Side chains at the interface of a minibinder and an acyl carrier protein

The starting design is an 82-residue helical minibinder that lies against its target, an acyl carrier protein from Streptomycetaceae, using mainly its first and third helices.

Target sequence: MTALYEPIKTKLAQHFNIPEDTITPDTTFDELGLDSLGKVELLCVLQDELGLRIPATDALSAGDTTFGQAVATVEAAQADGSAGEAAQHGTTAPVAGA

Starting design: SSSAEDAALYEMIKNAILEAKAGAYVDPDVEDDEEVFKKVDIDSLGGSLEAAKAKMRKLLPYARRYRQKRLERRRRAKLLAQ

Co-folded model of the target and the binder:
């Protein structure tokens, strides 16, 4: 379970008029009837309404992409901006990173 | 600050519209009054992300209609396979 799973699921259900209980991590976008246009609109909604970073790759292009995979790809895009934490600690008395 | 993200999303919208255009030419569910995808001019996207989003959103009602036809076609195929 990830912090973004439920918010993204809610947006998908709302914008595409899909019953939320039919969406699971294993549900594919094909099963939901979304083509490439629908998948890209979902990404636009996530950027516009949730302020999320959008992956630079065509992460949803495969026809059998599952909702869980899509959420994971969006999460990876967020973490890319926050990487580097581990190197900071090892030497820090003070100002090491500056 | 997000120009690389905007550029990627712009290209994704462009590619999705191009895929919809290609599908409309060969999809038997596309009728004459739904040929809007065939008429989409990629050059009219204007090169900005906001213009591309506006164009995509004009196409979404047609994509949702095709989604419903695809689901009905799958449901009918399942019944015939029983």
């Amino acid at each position: 379970m990830t912090a973004l799973y439920e918010p993204i699921k809610t947006k998908l259900a709302q914008h595409f008029n899909i019953p939320e209980d039919t969406i699971t991590p294993d549900t594919t976008f094909d099963e939901l009837g979304l083509d490439s246009l629908g998948k890209v609109e979902l990404l636009c909604v996530l950027q516009d309404e949730l302020g999320l970073r959008i992956p630079a790759t065509d992460a949803l292009s495969a026809g059998d992409t599952t909702f869980g995979q899509a959420v994971a790809t969006v999460e990876a895009a967020q973490a890319d901006g926050s990487a580097g934490e581990a190197a900071q600690h090892g030497t820090t008395a003070p100002v090491a990173g500056a | 600050s997000s120009s690389a993200e905007d550029a990627a999303l712009y290209e994704m919208i462009k590619n999705a519209i191009l895929e919809a255009k290609a599908g409309a030419y060969v999809d038997p569910d596309v009728e004459d009054d739904e040929e809007v995808f065939k008429k989409v001019d990629i050059d009219s996207l204007g090169g900005s992300l906001e213009a591309a989003k506006a164009k995509m959103r004009k196409l979404l009602p047609y994509a949702r209609r095709y989604r419903q036809k695809r689901l009905e076609r799958r449901r009918r195929a399942k019944l015939l396979a029983q």

On binder helix 1, Leu9, Met12, Ile13 and Ala16 cover the target helix bearing Leu37, Val40 and Cys44, while Glu5 pairs with target Arg53. On binder helix 3, Lys53 and Arg57 meet the target's acidic Asp48 and Glu41, with Met56 and Leu60 resting nearby. Farther along, binder Arg67 and Arg74 hydrogen-bond to the target backbone.

Every structure and binding effect described here is predicted by computation, not measured. Each step makes substitutions in the parent, meaning the best design so far, and is compared with it.

1. Together, Met12→Glu, Glu34→Asp, Ala54→Arg and Arg74→Leu are predicted to spare affinity for the target. Glu12 only grazes target Val40 and Thr57, where methionine nestled, and Leu74 cannot keep arginine's hydrogen bond to the backbone of target Asp30. Binder positions 34 and 54 stay off the interface. The losses appear tolerable in this combination, and the parent stays.

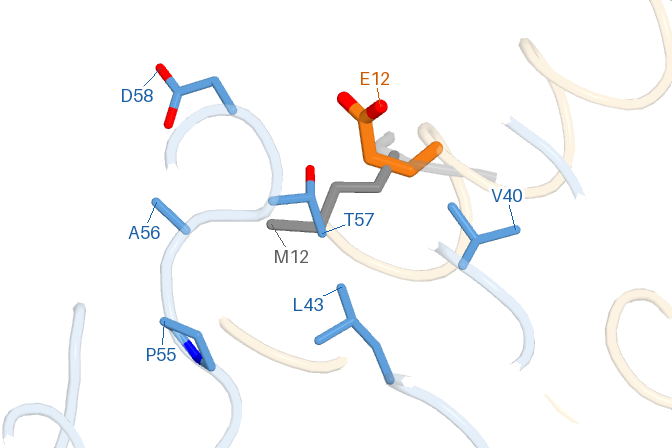
Met12→Glu near target Val40 and Thr57, with the old side chain gray, the new one orange and target residues blue. The close-ups each come from a single predicted structure, whose polar contacts are dashed; the text goes by what most predictions agree on, which may be fewer bonds.

2. According to the prediction, the variant with Leu59→Ile and Leu60→Tyr binds no differently from the parent. Ile59 moves closer to target Leu37. Tyr60 keeps leucine's contact with target Glu41, reaches Phe16 and hydrogen-bonds to the His15 backbone. Binder Arg57, however, loses its salt bridge to target Glu41, so gains and losses may cancel. Neither substitution is kept.

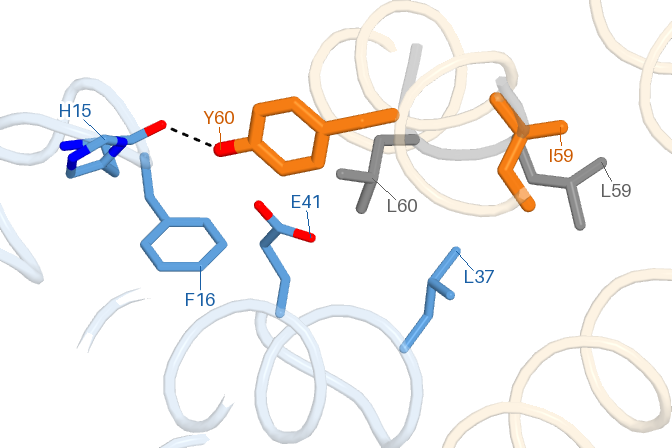
Leu60→Tyr and Leu59→Ile with target His15, Phe16, Leu37 and Glu41.

3. On this prediction, Ala63→Trp would make binding stronger. In helix 3, alanine scarcely reaches target Asp35 and Leu37. Tryptophan spreads across target Phe16, Leu34, Leu37 and Gly38 and hydrogen-bonds to Asp35, while binder Arg64 gains a bond to the target His15 backbone. The indole seems well suited here, offering a broad face for nonpolar neighbours and an NH for a polar partner. This variant becomes the parent.

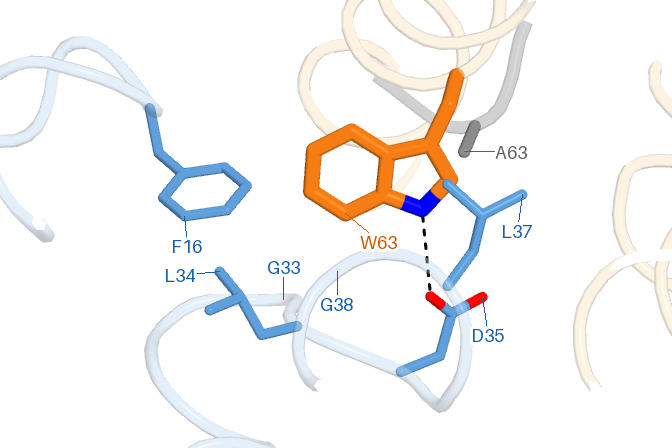
Ala63→Trp among target Phe16, Leu34, Asp35, Leu37 and Gly38.

4. The pair Lys39→Asn and Tyr66→Trp improves predicted binding. Position 39, in binder helix 2, has no lasting contact before or after, and Trp66 merely brushes target Asp35, which tyrosine did not engage. So little contact does not explain the gain, and neither substitution can be credited separately. Both are carried forward.

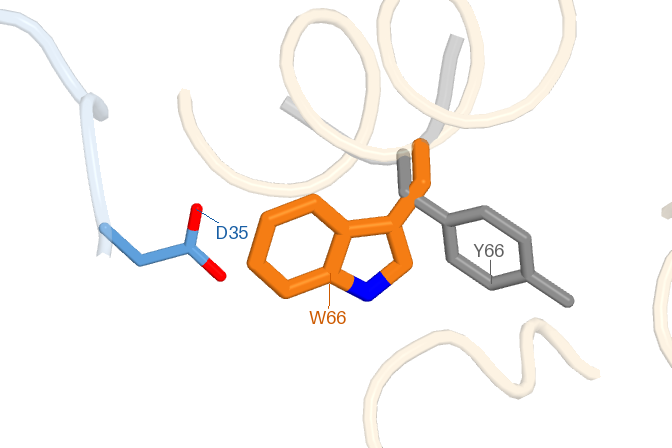
Tyr66→Trp beside target Asp35.

5. According to the structural model, combining Met12→Leu, Pro28→Glu, Trp63→Tyr and Arg74→Leu decreases binding. Leu12 retains target Val40 but lets go of Leu43 and Asp58. Tyr63 covers target Asp35, Leu37 and Gly38 and bonds to the Asp35 backbone, but misses Phe16 and Leu34. Leu74 gives up arginine's bonds to target Asp30 and Glu31, and binder loop position 28 remains out of contact. Several losses could contribute, and the set is dropped.

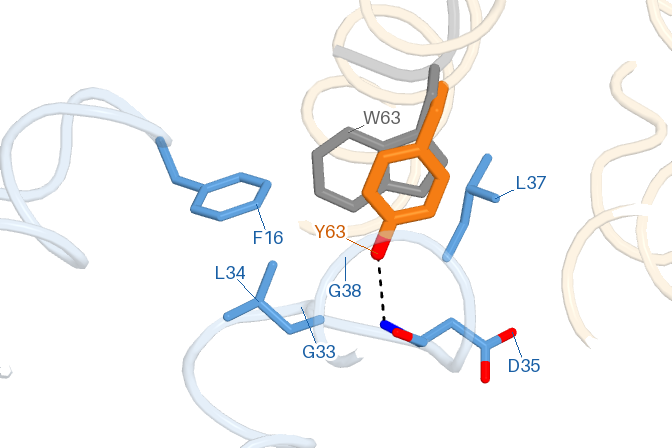
Trp63→Tyr with target Phe16, Leu34, Asp35, Leu37 and Gly38.

6. The variant with Lys53→Arg and Leu59→Phe shows much poorer predicted binding. Binder Arg53 does what lysine did, lying against target Cys44, hydrogen-bonding to Gln47 and pairing with Asp48. Phe59 newly touches target Leu37, while binder Asp6 loses its bond to target Gln47. These modest changes do not account for so large a drop. The parent is retained.

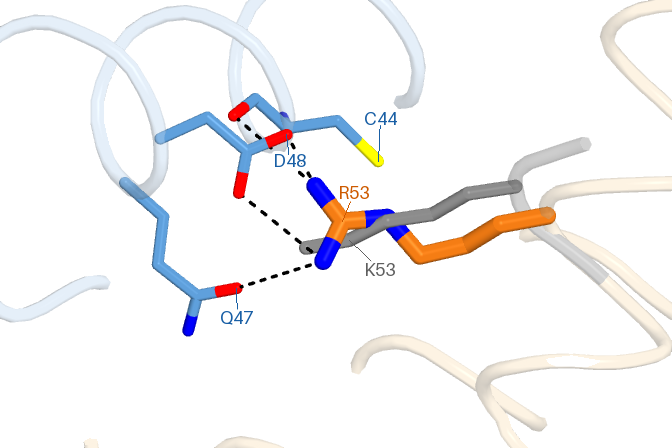
Lys53→Arg beside target Cys44, Gln47 and Asp48.

7. The Arg67→Ala substitution is predicted to compromise affinity severely. Arginine lies along target Gly33 and Leu34 and hydrogen-bonds to the Leu32 backbone, whereas alanine hardly reaches Gly33. Binder Tyr25 also loses its hold on target Asp35 and Leu37, although binder Arg70 picks up a salt bridge to Asp35. A long side chain tipped with hydrogen-bond donors seems important for securing this end of the interface, and Arg67 stays.

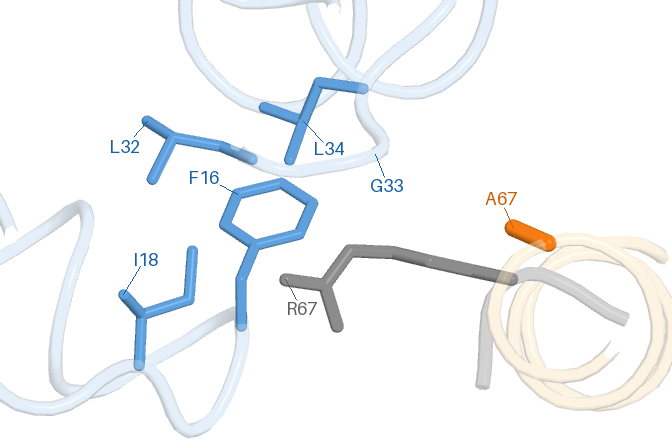
Arg67→Ala next to target Leu32, Gly33 and Leu34.

8. According to the prediction, the variant with Lys53→Glu and Leu60→Thr binds far worse than the parent. Glu53 loses lysine's bonds to target Gln47 and Asp48 and only skims Cys44. Thr60 keeps the contact with target Glu41 and adds a hydrogen bond. Placing a negative charge near target Asp48 is the likelier cause, though the two substitutions are not separated. Both are discarded.

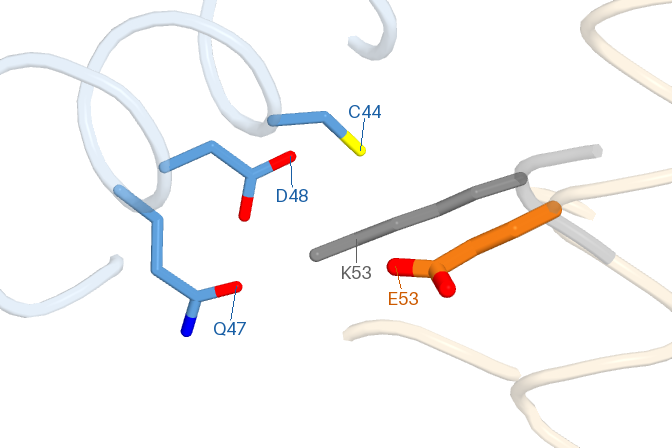
Lys53→Glu facing target Cys44, Gln47 and Asp48.

9. On this prediction, Met56→Val with Leu71→His would make binding weaker. The shorter valine still meets target Leu37 and Glu41 but no longer reaches Cys44. His71 loses leucine's faint contact with target residues 31 to 33. Binder Arg57, Arg67 and Arg74 also give up contacts, suggesting that helix 3 sits less snugly. The parent stands.

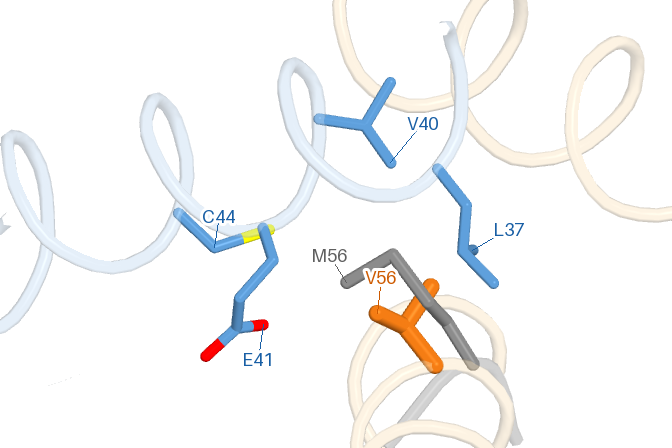
Met56→Val with target Leu37, Val40, Glu41 and Cys44.

10. The pair Glu5→Asp and Trp63→Tyr has essentially no effect on predicted binding. Asp5 preserves the salt bridge to target Arg53 and the contact with Ile54. Tyr63 again misses target Phe16 and Leu34, but its ring covers Leu37 and Gly38, and it hydrogen-bonds to the backbone at Gly33, Asp35 and Gly38. These bonds may compensate for the smaller ring, which suggests that tyrosine alone does not explain step 5. With no gain, the parent stays.

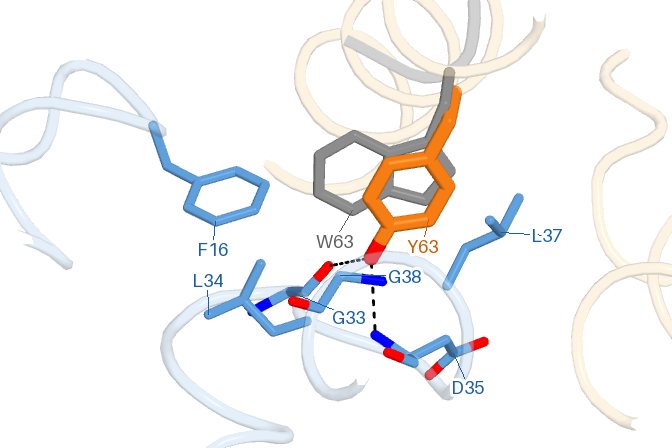
Trp63→Tyr near target Gly33, Asp35, Leu37 and Gly38.

11. According to the structural model, Val36→Glu decreases binding. Neither side chain at this helix 2 position holds on to the target, yet binder Tyr25 loses target Asp35 and binder Asp6 loses target Gln47, while a few contacts form elsewhere. The effect is presumably indirect: a charge in place of a nonpolar residue may unsettle the binder's own fold. Val36 is kept.

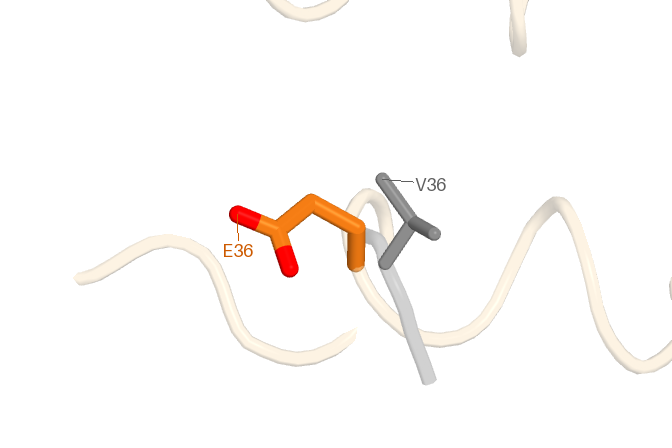
Val36→Glu, with no target residue near enough to be drawn.

12. The variant with Ala4→Pro and Trp63→Ile shows poorer predicted binding. Pro4 loses alanine's slight touch on target Ala56. Ile63 retains only target Leu37 from tryptophan's patch, and binder Arg67 loses its bond to the target Leu32 backbone. A branched aliphatic side chain probably covers too little here, although proline could also disturb helix 1. Neither is adopted.

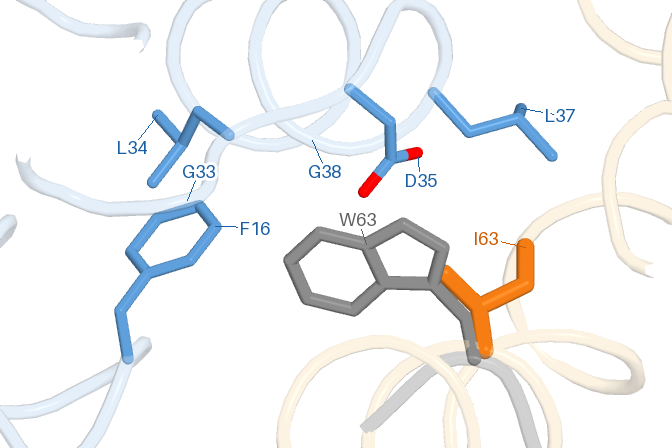
Trp63→Ile with target Phe16, Leu34, Asp35, Leu37 and Gly38.

13. Together, Ala4→Pro, Asp6→Glu, Leu49→Phe and Arg67→Lys are predicted to compromise affinity severely. Pro4 again leaves target Ala56, Glu6 loses aspartate's bond to target Gln47, and Phe49 settles against target Cys44. Lys67 forms a salt bridge with target Asp35, abandoning arginine's contacts with Leu32, Gly33 and Leu34. Positive charge alone may therefore be insufficient at position 67, though the other substitutions could share the blame. The set is rejected.

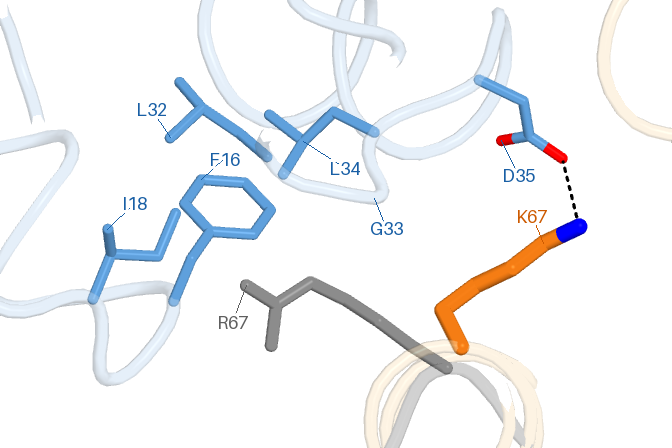
Arg67→Lys near target Leu32, Gly33, Leu34 and Asp35.

14. According to the prediction, the Trp63→Ala variant binds far worse than the parent. Reversing step 3 uncovers target Phe16, Leu34 and Gly38, leaves only a glancing touch on Leu37 and removes the hydrogen bond to Asp35. Binder Tyr25 lets go of target Asp35 too. As a lone substitution, this is direct support for the value of Trp63, which stays.

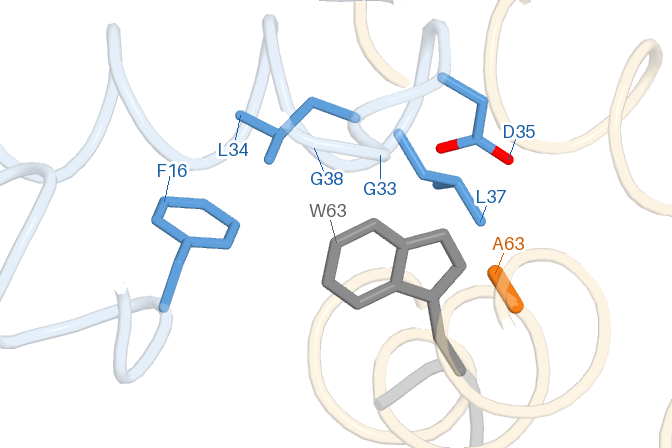
Trp63→Ala among target Phe16, Leu34, Asp35, Leu37 and Gly38.

15. On this prediction, Glu5→Ile with Trp63→Leu would make binding weaker. Ile5 still rests against target Arg53 and Ile54 but cannot form the salt bridge. Leu63 touches target Asp35 and Leu37, missing Phe16, Leu34 and Gly38, and offers no side-chain hydrogen bond. As in step 12, binder Arg67 loses the target Leu32 backbone, hinting that an aromatic neighbour helps position it. Either substitution could contribute, and both are dropped.

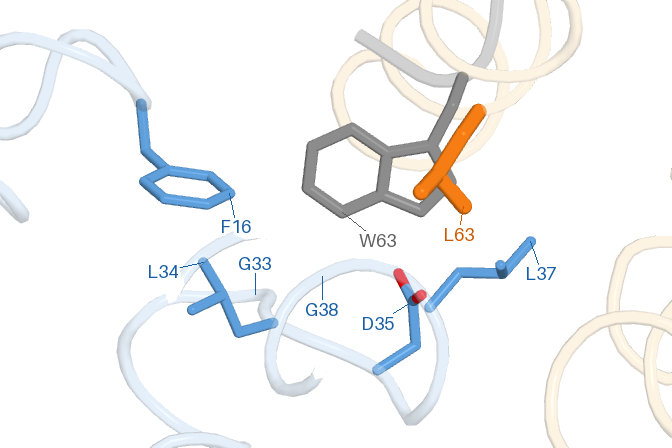
Trp63→Leu with target Phe16, Leu34, Asp35, Leu37 and Gly38.

16. Lys53→Arg on its own has essentially no effect on predicted binding. Arginine reproduces lysine's contacts with target Cys44, Gln47 and Asp48, so either long cation seems to serve. Elsewhere, binder Arg67 gains a bond to the target Phe16 backbone, while binder Ile13 and Met56 slip off target Cys44. The drop in step 6 now points to Leu59→Phe, alone or in that pairing. The parent is unchanged.

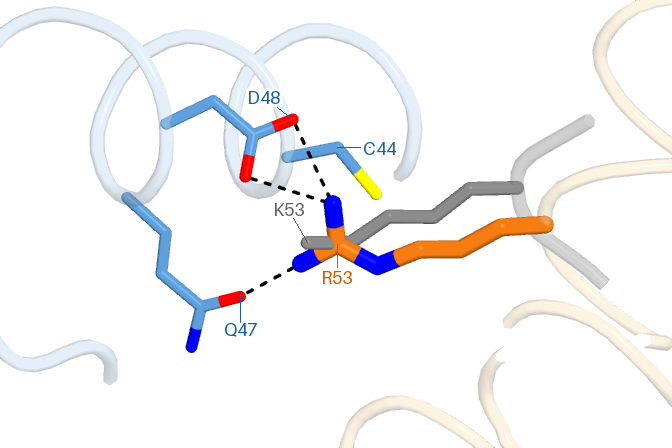
Lys53→Arg beside target Cys44, Gln47 and Asp48.

17. According to the structural model, combining Glu11→Ala, Asn15→Thr, Asp32→Asn and Lys53→Arg increases binding. Binder positions 11, 15 and 32 have no lasting target contact before or after, and the interface shifts just as in step 16. Since Lys53→Arg alone is neutral, the gain seems to depend on one or more of the other three. Contacts do not explain it, though shedding negative charge could help against an acidic target. All four enter the new parent.

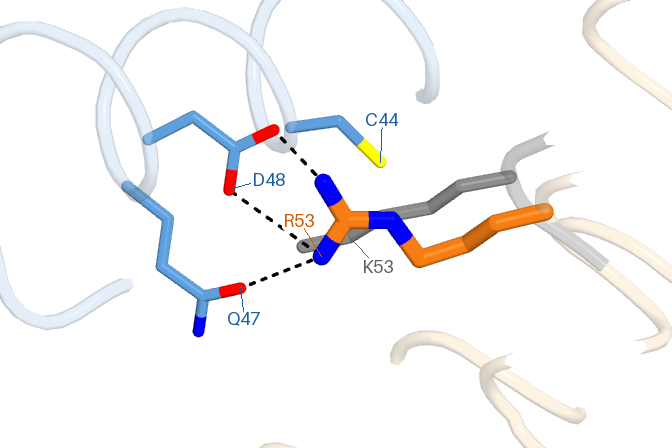
Lys53→Arg with target Cys44, Gln47 and Asp48.

18. The Arg67→Ala variant of this parent shows much poorer predicted binding. Alanine forfeits arginine's hydrogen bonds to the backbone of target Phe16 and Leu32, along with its close fit against Gly33 and Leu34. Binder Tyr25 again releases target Asp35. The agreement with step 7 marks Arg67 as a likely anchor, and it is retained.

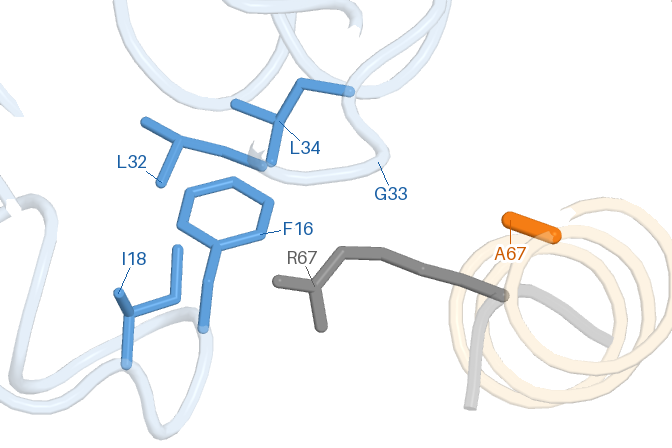
Arg67→Ala near target Phe16, Leu32, Gly33 and Leu34.

The best design overall comes from step 17 and carries Glu11→Ala, Asn15→Thr, Asp32→Asn, Lys39→Asn, Lys53→Arg, Ala63→Trp and Tyr66→Trp. It is predicted to bind far better than the starting design, and its interface is modelled with confidence.

Final design: SSSAEDAALYAMIKTAILEAKAGAYVDPDVENDEEVFKNVDIDSLGGSLEAARAKMRKLLPYWRRWRQKRLERRRRAKLLAQ

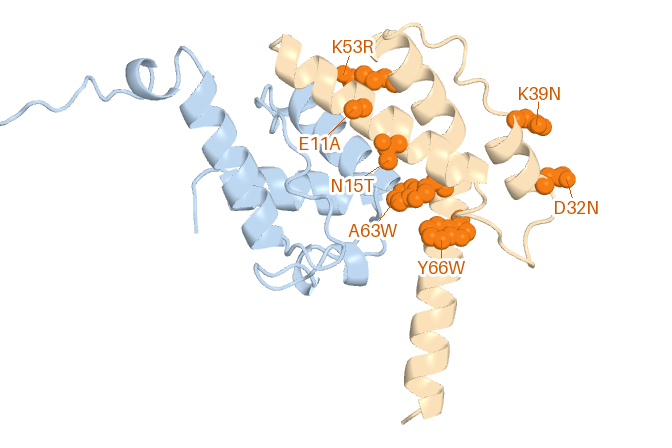
The whole final complex, with the target pale blue, the binder pale orange and side chains that differ from the start as orange spheres.

Against this target, the predictions most clearly favor two residues on binder helix 3. One is a large aromatic at position 63, with tryptophan covering target Phe16, Leu34, Leu37 and Gly38 and bonding to Asp35; tyrosine can match it in one combination. The other is arginine at position 67, reaching the target backbone at Phe16 and Leu32. With less certainty, they favor lysine or arginine at binder position 53, facing target Asp48, and methionine at 56, over target Leu37 and Glu41. Helix 1 supplies nonpolar cover for target Val40 and Cys44, and either acid at binder position 5 can pair with target Arg53.

The predictions argue against alanine at binder position 63 or 67 and glutamate at 36. From combined substitutions, they also caution against leucine or isoleucine at 63, lysine at 67, glutamate at 53 and phenylalanine at 59. Added contacts do not guarantee a predicted gain, and positions away from the interface can matter as well.